This page follows a nanobody (VHH) of 122 residues designed against an LCCL domain-containing protein from the rotifer Rotaria. The starting design sits on loops of the target, with its side chains gathered around a group of aromatic residues. Every structure, contact and outcome here is computed by a structure prediction model; nothing has been measured in an assay. Residues are numbered sequentially along each chain shown, so the nanobody numbers don't follow an antibody scheme.

Target sequence: MIKYSFLATTSAVAAPSNMVGYRGNIGQSYIFLVTGSVSGAIWGTNIYTDDSNLGAAAVHAGVIQNNQAGLITVTMLAAQSSYTSTTRYGITSFSYGFWWGSYSITSATG
Starting design: QVQLVESGGGLVQAGGSLRLSCAASGSISSFINVGWYRQAPGKQRELVAVISNRGLTYYADSVEGRSTISSDNAKNTVYLQLSSLKPEDTAVYYCNADNQRPGWPAGRIEYWGQGTQVTVSS

This is the structural model for those sequences.
């Protein structure tokens, strides 16, 4: 399987709006083509609740810009006991207590 | 308006047990999560246990094996049973519930009780 062919096939299905459907796949990473947004609701900083809007979380994490289409790597993480609010790159995240699933985002540059 | 009222706190000897109750004024089955948090003087509020409307449970490491969270939908009440109590468990215990849907604007709707004091003597 060539890297680009596999990645395109894996993320050729529309990127999800959030990661709730991947809850429980802790430690697994997924690559999506997403468009950055500053208008979706997100909870956390660097680690986001799994119902956080994916395009907005990607902007907040600093991996893509608002209105930029780009590849991101999303890694599913375990439930967290808290999530911290910050303002970054034109979008403010909410704080929260416990939530059942979370993810982090890194750039899929290359 | 939903109100959460905690009860069952008090003074207990180390090694003892308590059952905390969180009674809701509305239907507790309408919440996604109901949980217990605690705060000791000079410390941050920390999670103790959570139960979802699907019956999933989560326990903080500090109480794993010594606590049980359960719900009684007919009484609109969630219970936290604490056993093998230690002085370190001394805190105000707060009930928390949320009614959240994916994509909700302006964040999640959360409800907090006023708390019940648990004091564990050595």
């Amino acid at each position: 399987m060539i890297k680009y062919s596999f990645l395109a096939t894996t993320s050729a299905v529309a990127a999800p709006s959030n990661m709730v459907g991947y809850r429980g796949n802790i430690g697994q990473s997924y690559i999506f083509l997403v468009t950055g947004s500053v208008s979706g609701a997100i909870w956390g900083t660097n680690i986001y609740t799994d119902d956080s809007n994916l395009g907005a979380a990607a902007v907040h994490a600093g991996v893509i810009q608002n209105n930029q289409a780009g590849l991101i790597t999303v890694t599913m993480l375990a439930a967290q006991s808290s999530y911290t609010s910050t303002t970054r790159y034109g979008i403010t995240s909410f704080s929260y207590g416990f939530w059942w699933g979370s993810y982090s985002i890194t750039s899929a540059t290359g | 308006q939903v109100q959460l009222v905690e009860s069952g706190g008090g003074l207990v000897q180390a090694g003892g047990s308590l059952r905390l109750s969180c009674a809701a004024s509305g239907s507790i089955s309408s919440f996604i999560n109901v949980g217990w948090y605690r705060q000791a003087p000079g410390k941050q509020r920390e999670l103790v246990a959570v139960i979802s409307n699907r019956g999933l449970t989560y326990y903080a490491d500090s109480v794993e094996g010594r606590s049980t969270i359960s719900s009684d939908n007919a009484k609109n009440t969630v219970y936290l049973q604490l056993s093998s109590l230690k002085p370190e468990d001394t805190a105000v215990y707060y009930c928390n519930a949320d009614n959240q849907r994916p994509g909700w604007p302006a964040g999640r709707i959360e409800y907090w009780g006023q708390g019940t004091q648990v004091t564990v003597s050595s």

In the starting design, the binder's CDR1 and CDR2 face the target's F98 and W100. N33 hydrogen-bonds to W100 and packs against it, and V50, S52, L56 and Y58 all lie on W100, with V50 and Y58 reaching F98 too. Two framework residues help: Y37 hydrogen-bonds to the backbone of F98, and L47 packs on S81 and F98. CDR3 covers the other side. D98 hydrogen-bonds to the target's Y96, E110 packs on Y96, and R108 lies among W43, Y96 and W99 while hydrogen-bonding to T49 and forming a salt bridge with D51. Each step below changes the running best, which at first is this design.

The first step makes two mutations, N to W at position 33 (CDR1) and V to I at position 50 (CDR2). Should both be made, recognition of the target is predicted to deteriorate sharply. The model finds no placement it trusts for the variant, so there are no new contacts to read. N33 is a small polar residue bonded to the target's W100, and a likely problem is that the much bulkier tryptophan doesn't fit there. V50I is a milder change, but the two aren't separated. The starting design stays the running best.

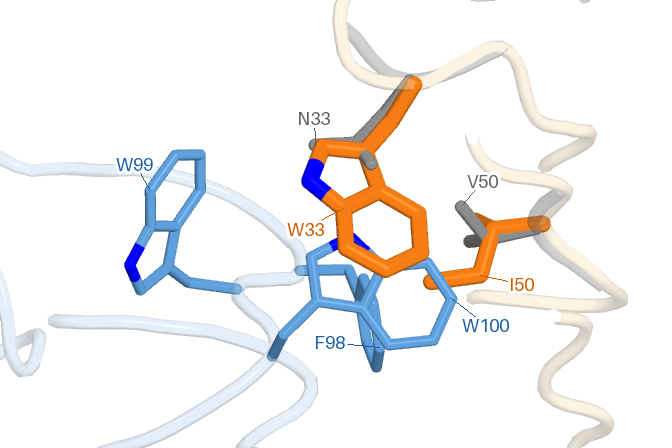
N33W and V50I, with the old side chains in gray, the new ones in orange and the target's F98, W99 and W100 in blue. Each close-up shows one of several predicted models, with close polar atoms joined by dashes; the text follows the consensus of the predictions, so the two can differ.

The next step pairs I to L at position 32 (CDR1) with Q to Y at position 100 (CDR3). The I32L, Q100Y variant looks like a better binder than the running best, by prediction. Neither old residue has a steady contact with the target. The new Y100 hydrogen-bonds to the target's D51 and packs on it, while L32 only grazes W99. L47 loses its packing on S81. The gain may come from tyrosine offering both a polar group and a ring where glutamine was idle, though I32L came along with it. Both mutations are carried forward.

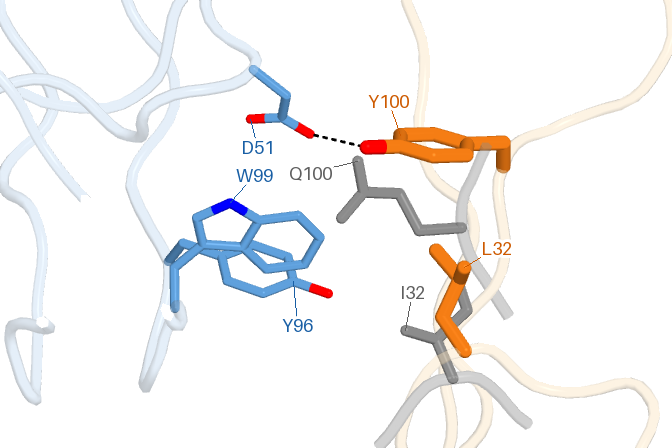
I32L and Q100Y, shown with the target's D51, Y96 and W99.

This step changes three CDR3 residues: D to F at position 98, A to V at position 106 and R to Y at position 108. Introducing them together is predicted to lower binding to the target by a wide margin. Before the change, D98 hydrogen-bonds to the target's Y96, A106 brushes A41 and W43, and R108 packs on W43, Y96 and W99 with a salt bridge to D51. Afterwards the model has no dependable pose. Tyrosine can't replace arginine's positive charge opposite D51, which probably hurts, but the share of each mutation is unknown. None is kept.

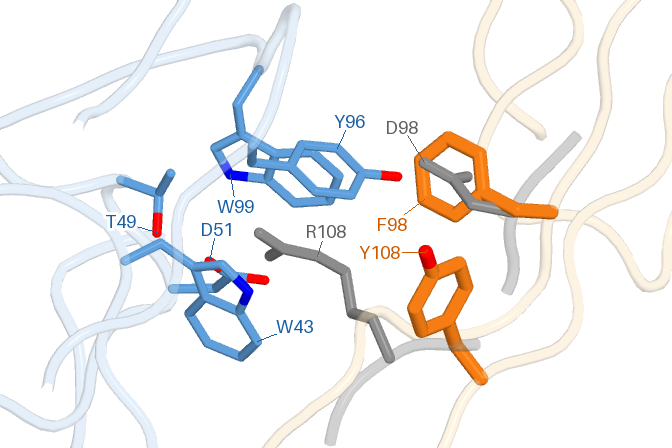
D98F and R108Y, shown with the target's W43, T49, D51, Y96 and W99.

Here the mutations are Y to I at position 58 (CDR2) and E to N at position 110 (CDR3). In the event of both, affinity for the target will probably decrease greatly. Y58 packs on the target's F98 and W100, and E110 packs on Y96; the variant gives no reliable pose in which to see what replaces them. Isoleucine has no aromatic ring to set against F98 and W100, a plausible part of the loss. The running best is unchanged.

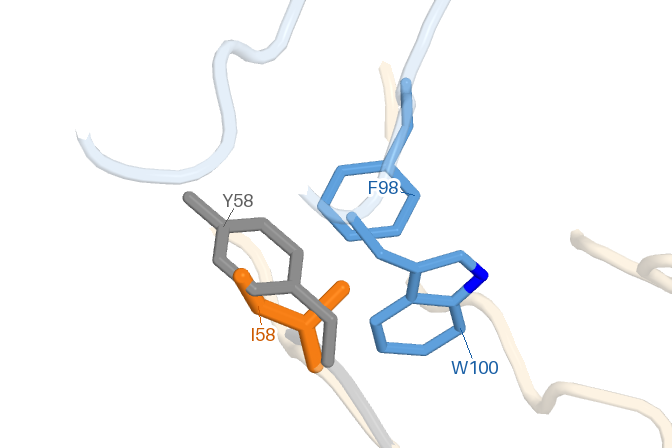
Y58I, shown with the target's F98 and W100.

Two CDR3 residues change next: A to Y at position 106 and R to K at position 108. Should these be made, recognition of the target is predicted to improve. Y106 touches the target's A41, W43 and D51 only lightly, adding D51 to what alanine reached. K108 keeps the salt bridge with D51 and the packing on W43, Y96 and W99, and now packs on D51 as well. Lysine preserves the positive charge, which fits the retained salt bridge, but the contacts don't show which mutation brings the gain. The pair joins the running best.

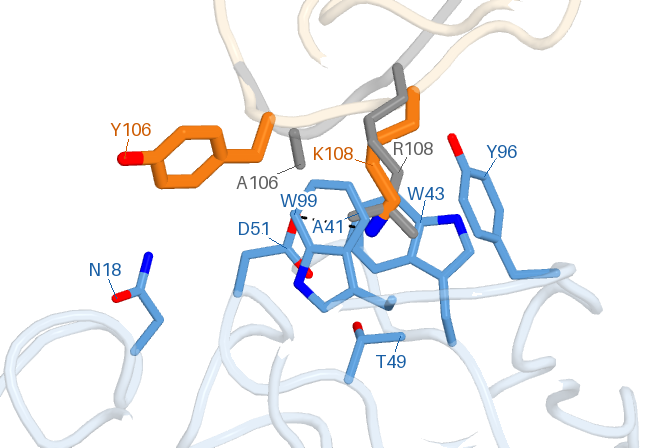
A106Y and R108K, shown with the target's N18, A41, W43, T49, D51, Y96 and W99.

The following step, still in CDR3, combines N to R at position 99, G to R at position 107 and E to D at position 110. The triple variant looks like a better binder than the running best, again as a prediction. R99 has no steady contact with the target, as was true of N99. G107 barely reached W43, whereas R107 packs on A41. D110 stays on Y96, as E110 did. The longer side chain at 107 is the clearest new contact and may contribute, but nothing isolates it from the other two. All three mutations are carried forward.

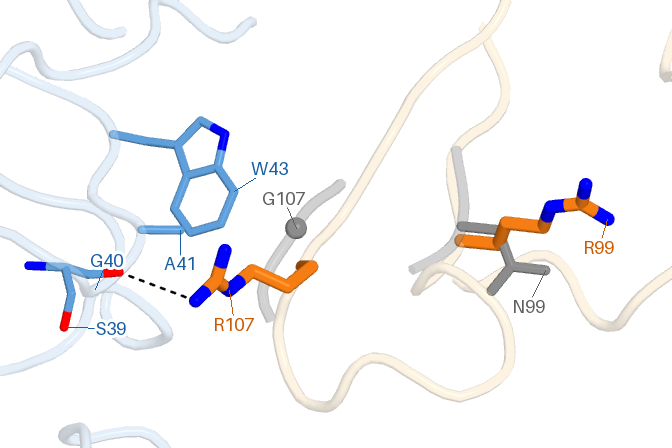
N99R and G107R, shown with the target's S39, G40, A41 and W43.

This step tries D to M at position 98 and K to F at position 108. Introducing the pair is predicted to lower binding to the target severely. In the running best, D98 hydrogen-bonds to and packs on Y96, and K108 holds the salt bridge with D51, a hydrogen bond to T49 and packing on W43, D51, Y96 and W99. The variant has no pose worth trusting. Both new side chains are uncharged and hydrophobic, so they can't supply the old polar contacts, a likely reason for the drop. Neither is kept.

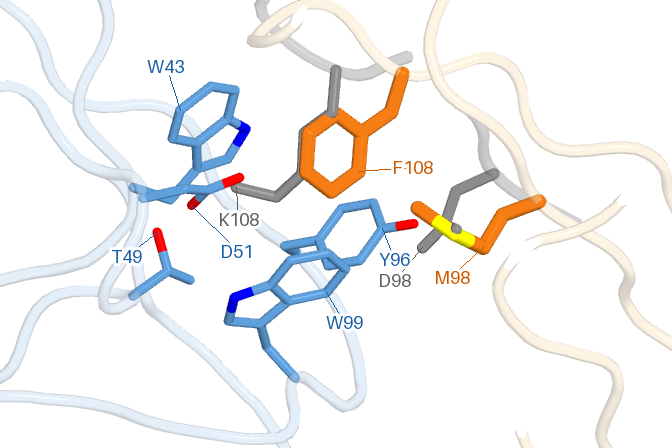
D98M and K108F, shown with the target's W43, T49, D51, Y96 and W99.

Now N to Y at position 33, Y to F at position 58 and R to V at position 107 come together. In the event of all three, affinity for the target will probably decrease. Y33 gives up W100 and packs on Y96 instead, F58 keeps F98 but loses W100, and V107 moves from A41 to F94. Elsewhere, Y100 loses its hydrogen bond to D51 and its packing on W99, while Y106 gains packing on W43 and a hydrogen bond to D51. The loss of contact with W100 is a reasonable suspect. The running best stands.

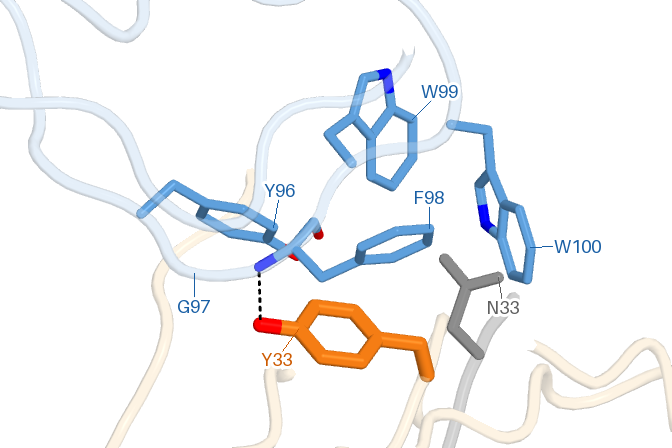
N33Y, shown with the target's Y96, G97, F98, W99 and W100.

The mutations here are N to L at position 33 and D to L at position 98. Should both be made, recognition of the target is predicted to deteriorate sharply. N33 hydrogen-bonds to W100 and D98 to Y96, and leucine's side chain can form neither bond, which probably matters. No believable pose emerges to show more. The variant is dropped.

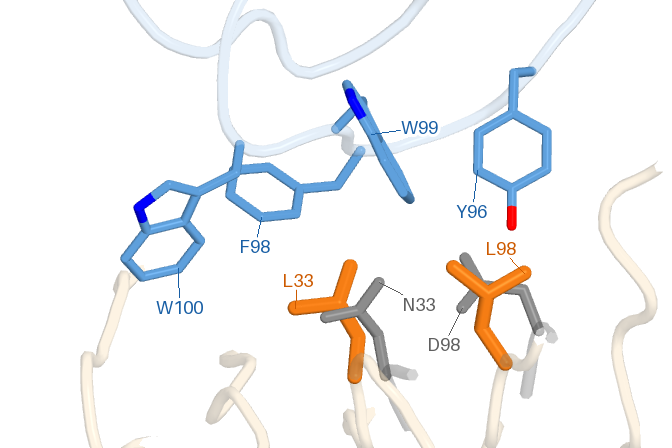
N33L and D98L, shown with the target's Y96, F98, W99 and W100.

This step takes I to M at position 51 and Y to V at position 58, both in CDR2, and D to Y at position 98 in CDR3. The variant looks like a much worse binder than the running best, in the model's estimate. I51 makes no steady contact with the target, while Y58 packs on F98 and W100 and D98 bonds to Y96. The new pose is too uncertain to read. Losing the ring at 58 and the negative charge at 98 are both possible causes. The running best is kept.

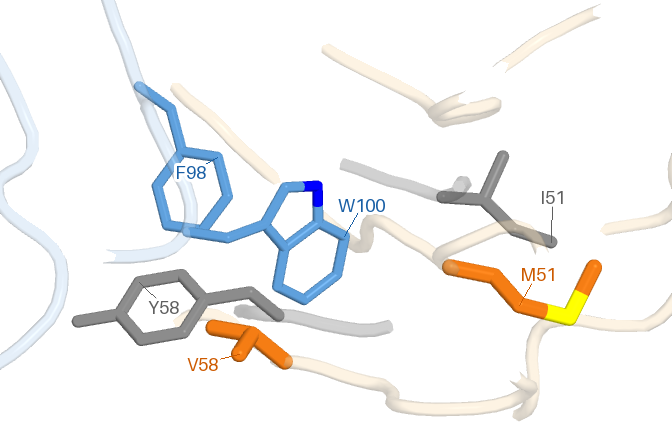
I51M and Y58V, shown with the target's F98 and W100.

Two neighbors in CDR2 change: L to D at position 56 and Y to W at position 58. Introducing them is predicted to lower binding to the target by a large amount. Yet D56 still packs on W100, and W58 still packs on F98 and W100. Y37 loses G97, Y100 loses W99, and R107 gains F94. A charged aspartate is a poor match for an aromatic surface, which may account for some of the loss. Neither mutation is kept.

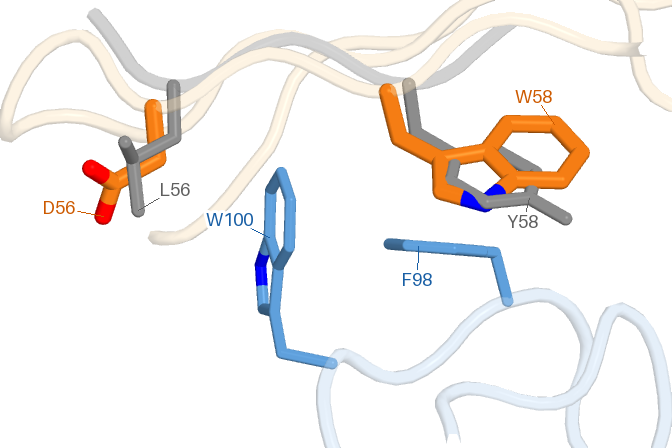
L56D and Y58W, shown with the target's F98 and W100.

Three CDR3 mutations follow: Y to P at position 100, K to R at position 108 and D to A at position 110. In the event of all three, affinity for the target will probably decrease greatly. P100 has no steady contact, so the hydrogen bond to D51 and the packing on D51 and W99 disappear. R108 keeps everything K108 had and adds a hydrogen bond to Y96. A110 only skims Y96. The lost tyrosine contacts are the likeliest explanation. The running best is unchanged.

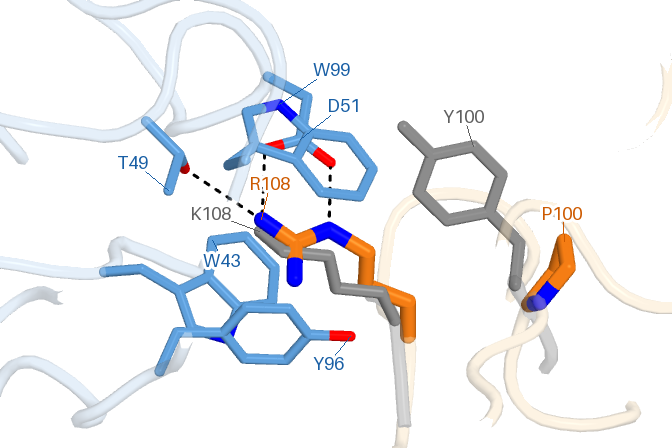
Y100P and K108R, shown with the target's W43, T49, D51, Y96 and W99.

The next set is S to N at position 52, L to I at position 56 and K to R at position 108. Should these be made, recognition of the target is predicted to deteriorate. N52 and I56 still pack on W100. R108 keeps its salt bridge with D51 and its bond to T49 but no longer packs on D51, and Y100 loses W99. These are small shifts, and they don't clearly explain the result. The mutations are set aside.

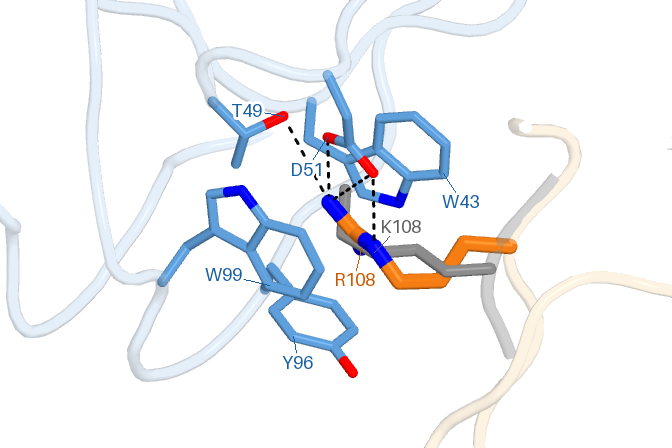
K108R, shown with the target's W43, T49, D51, Y96 and W99.

Now D to K at position 98, Y to F at position 100 and D to S at position 110 are combined. The variant looks like a far worse binder than the running best, according to the prediction. D98 and D110 both pack on Y96, with D98 hydrogen-bonding to it, and Y100 hydrogen-bonds to D51. Lysine reverses the charge at 98, and phenylalanine lacks the hydroxyl that tyrosine has, so polar contacts are probably lost, though no trustworthy pose confirms it. Nothing is carried forward.

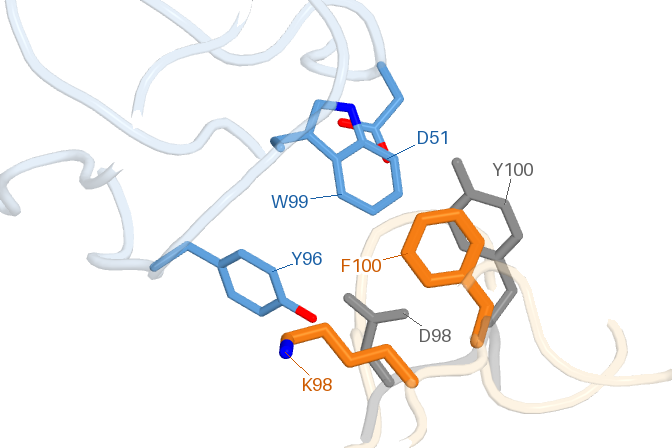
D98K and Y100F, shown with the target's D51, Y96 and W99.

This step brings L to A at position 56, Y to F at position 106 and I to L at position 109. Introducing all three is predicted to lower binding to the target. A56 still packs on W100. F106 packs on W43, where Y106 packed on N18, and L109 loses the faint touch I109 had on Y96. K108 loses its hydrogen bond to T49, L47 loses S81, and R107 gains F94. Alanine offers less surface than leucine, which may weaken the hold on W100. The running best stays.

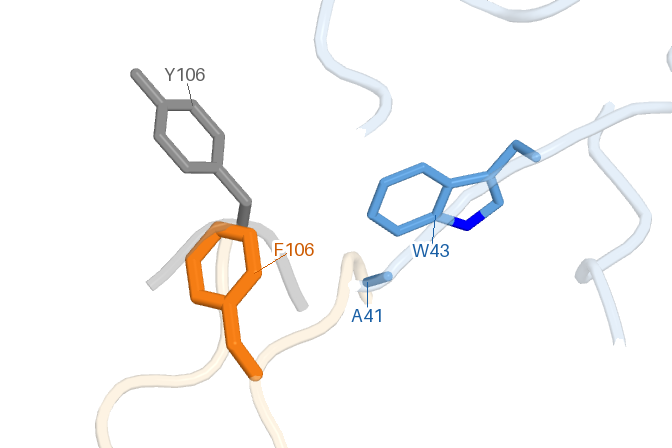
Y106F, shown with the target's A41 and W43.

Here V to L at position 50, L to F at position 56 and R to Y at position 107 are made at once. In the event of these mutations, affinity for the target will probably decrease greatly. L50 adds W100 to its packing on F98, and F56 stays on W100. Y107 leaves A41 for F94. Y37 loses both G97 and its hydrogen bond to the backbone of F98, and L47 loses S81. The larger side chains may have pushed the framework contacts out of place. None is kept.

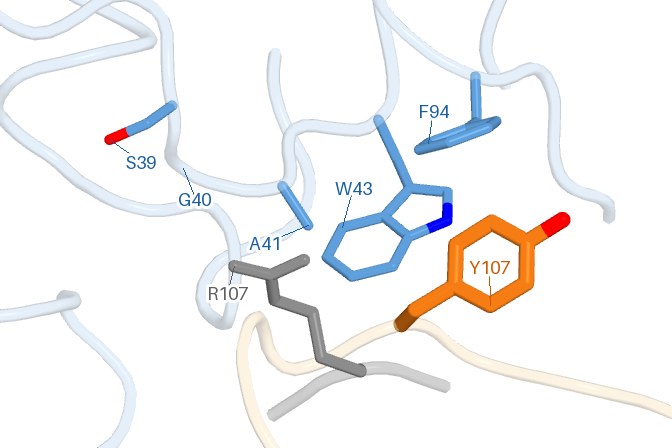
R107Y, shown with the target's S39, G40, A41, W43 and F94.

The mutations are N to L at position 33 and V to Y at position 50. Should both be made, recognition of the target is predicted to deteriorate sharply. N33 bonds to W100 and V50 packs on F98, but the variant has no firm pose to compare. Leucine can't keep the hydrogen bond, and tyrosine is much larger than valine; either could be at fault. The running best holds.

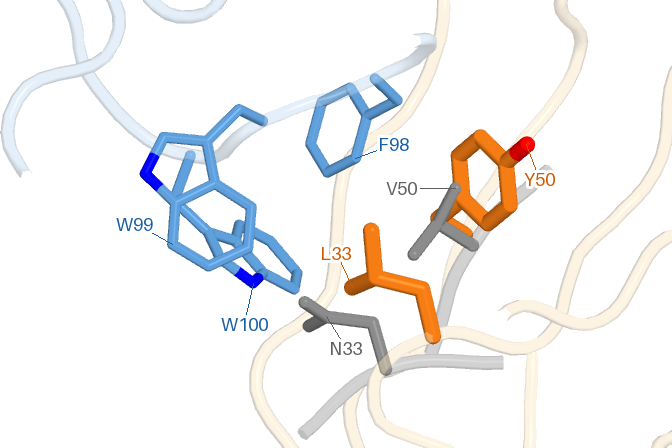
N33L and V50Y, shown with the target's F98, W99 and W100.

This step joins Y to V at position 58 with D to L at position 98. The variant looks like a far worse binder than the running best, as modelled. V58 still packs on F98 and W100, but L98 leaves Y96 and packs on W99. D110 gains a hydrogen bond to Y96, and R107 gains F94. Y37 loses G97 and its bond to the backbone of F98, and L47 loses S81. The missing polar contact from 98 is a likely contributor. Both mutations are rejected.

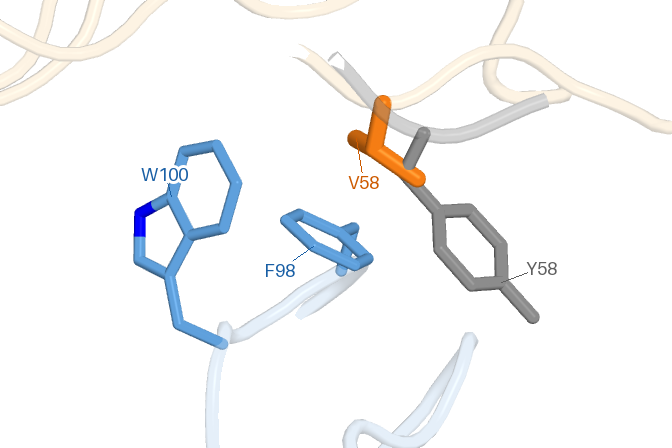
Y58V, shown with the target's F98 and W100.

Next come L to I at position 32, L to A at position 56 and Y to W at position 100. Introducing them is predicted to lower binding to the target markedly. I32 now packs on W99, and A56 remains on W100, while R107 gains F94. W100 of the binder only brushes D51, without the hydrogen bond or the packing on W99 that Y100 had. That loss probably outweighs the small gains. The running best is unchanged.

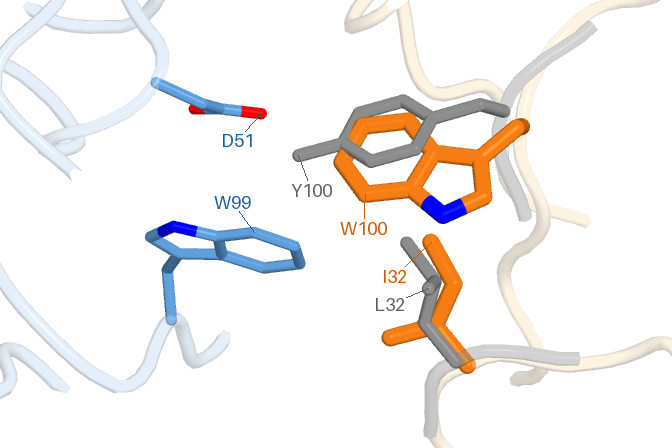
L32I and Y100W, shown with the target's D51 and W99.

No further steps follow. The overall best is the design that took on N99R, G107R and E110D, on top of I32L, Q100Y, A106Y and R108K. It is predicted to bind far better than the starting design, with a confident pose.

Final design: QVQLVESGGGLVQAGGSLRLSCAASGSISSFLNVGWYRQAPGKQRELVAVISNRGLTYYADSVEGRSTISSDNAKNTVYLQLSSLKPEDTAVYYCNADRYRPGWPYRKIDYWGQGTQVTVSS

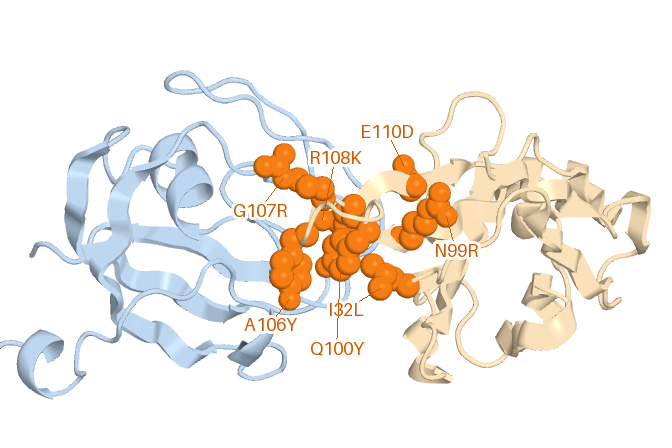
The whole final complex, with the target in pale blue, the binder in pale orange and the side chains that differ from the start as orange spheres.

What the predictions favor is a binder that lays a mixed surface over the target's aromatic residues and puts a positive charge beside D51. At 108, lysine or arginine keeps the salt bridge; both sets with an uncharged aromatic there fare far worse. Lysine is in the best design, but its edge over arginine is never isolated. At 100, tyrosine suits D51 and W99, and the sets with proline, phenylalanine or tryptophan all do far worse. At 98, aspartate bonds to Y96, and every set that replaces it falls far behind.

Against W100, the predictions favor a small polar asparagine at 33 and tyrosine at 58, which also covers F98. Valine at 50 and leucine at 56 are the safest choices: larger side chains at 50 and a charge at 56 appear only in sets that lose badly. Aspartate at 110 sits well on Y96, arginine at 107 reaches A41, and tyrosine at 106 belongs to the best design, though their separate worth is unknown. Most mutations were tested in company, so these are leanings, not rules. The things to avoid are swapping the polar residues at 33, 98 and 100 for hydrophobic ones, and removing the positive charge at 108. Keeping a contact isn't enough either, since several variants still touch W100 and are predicted to bind much worse.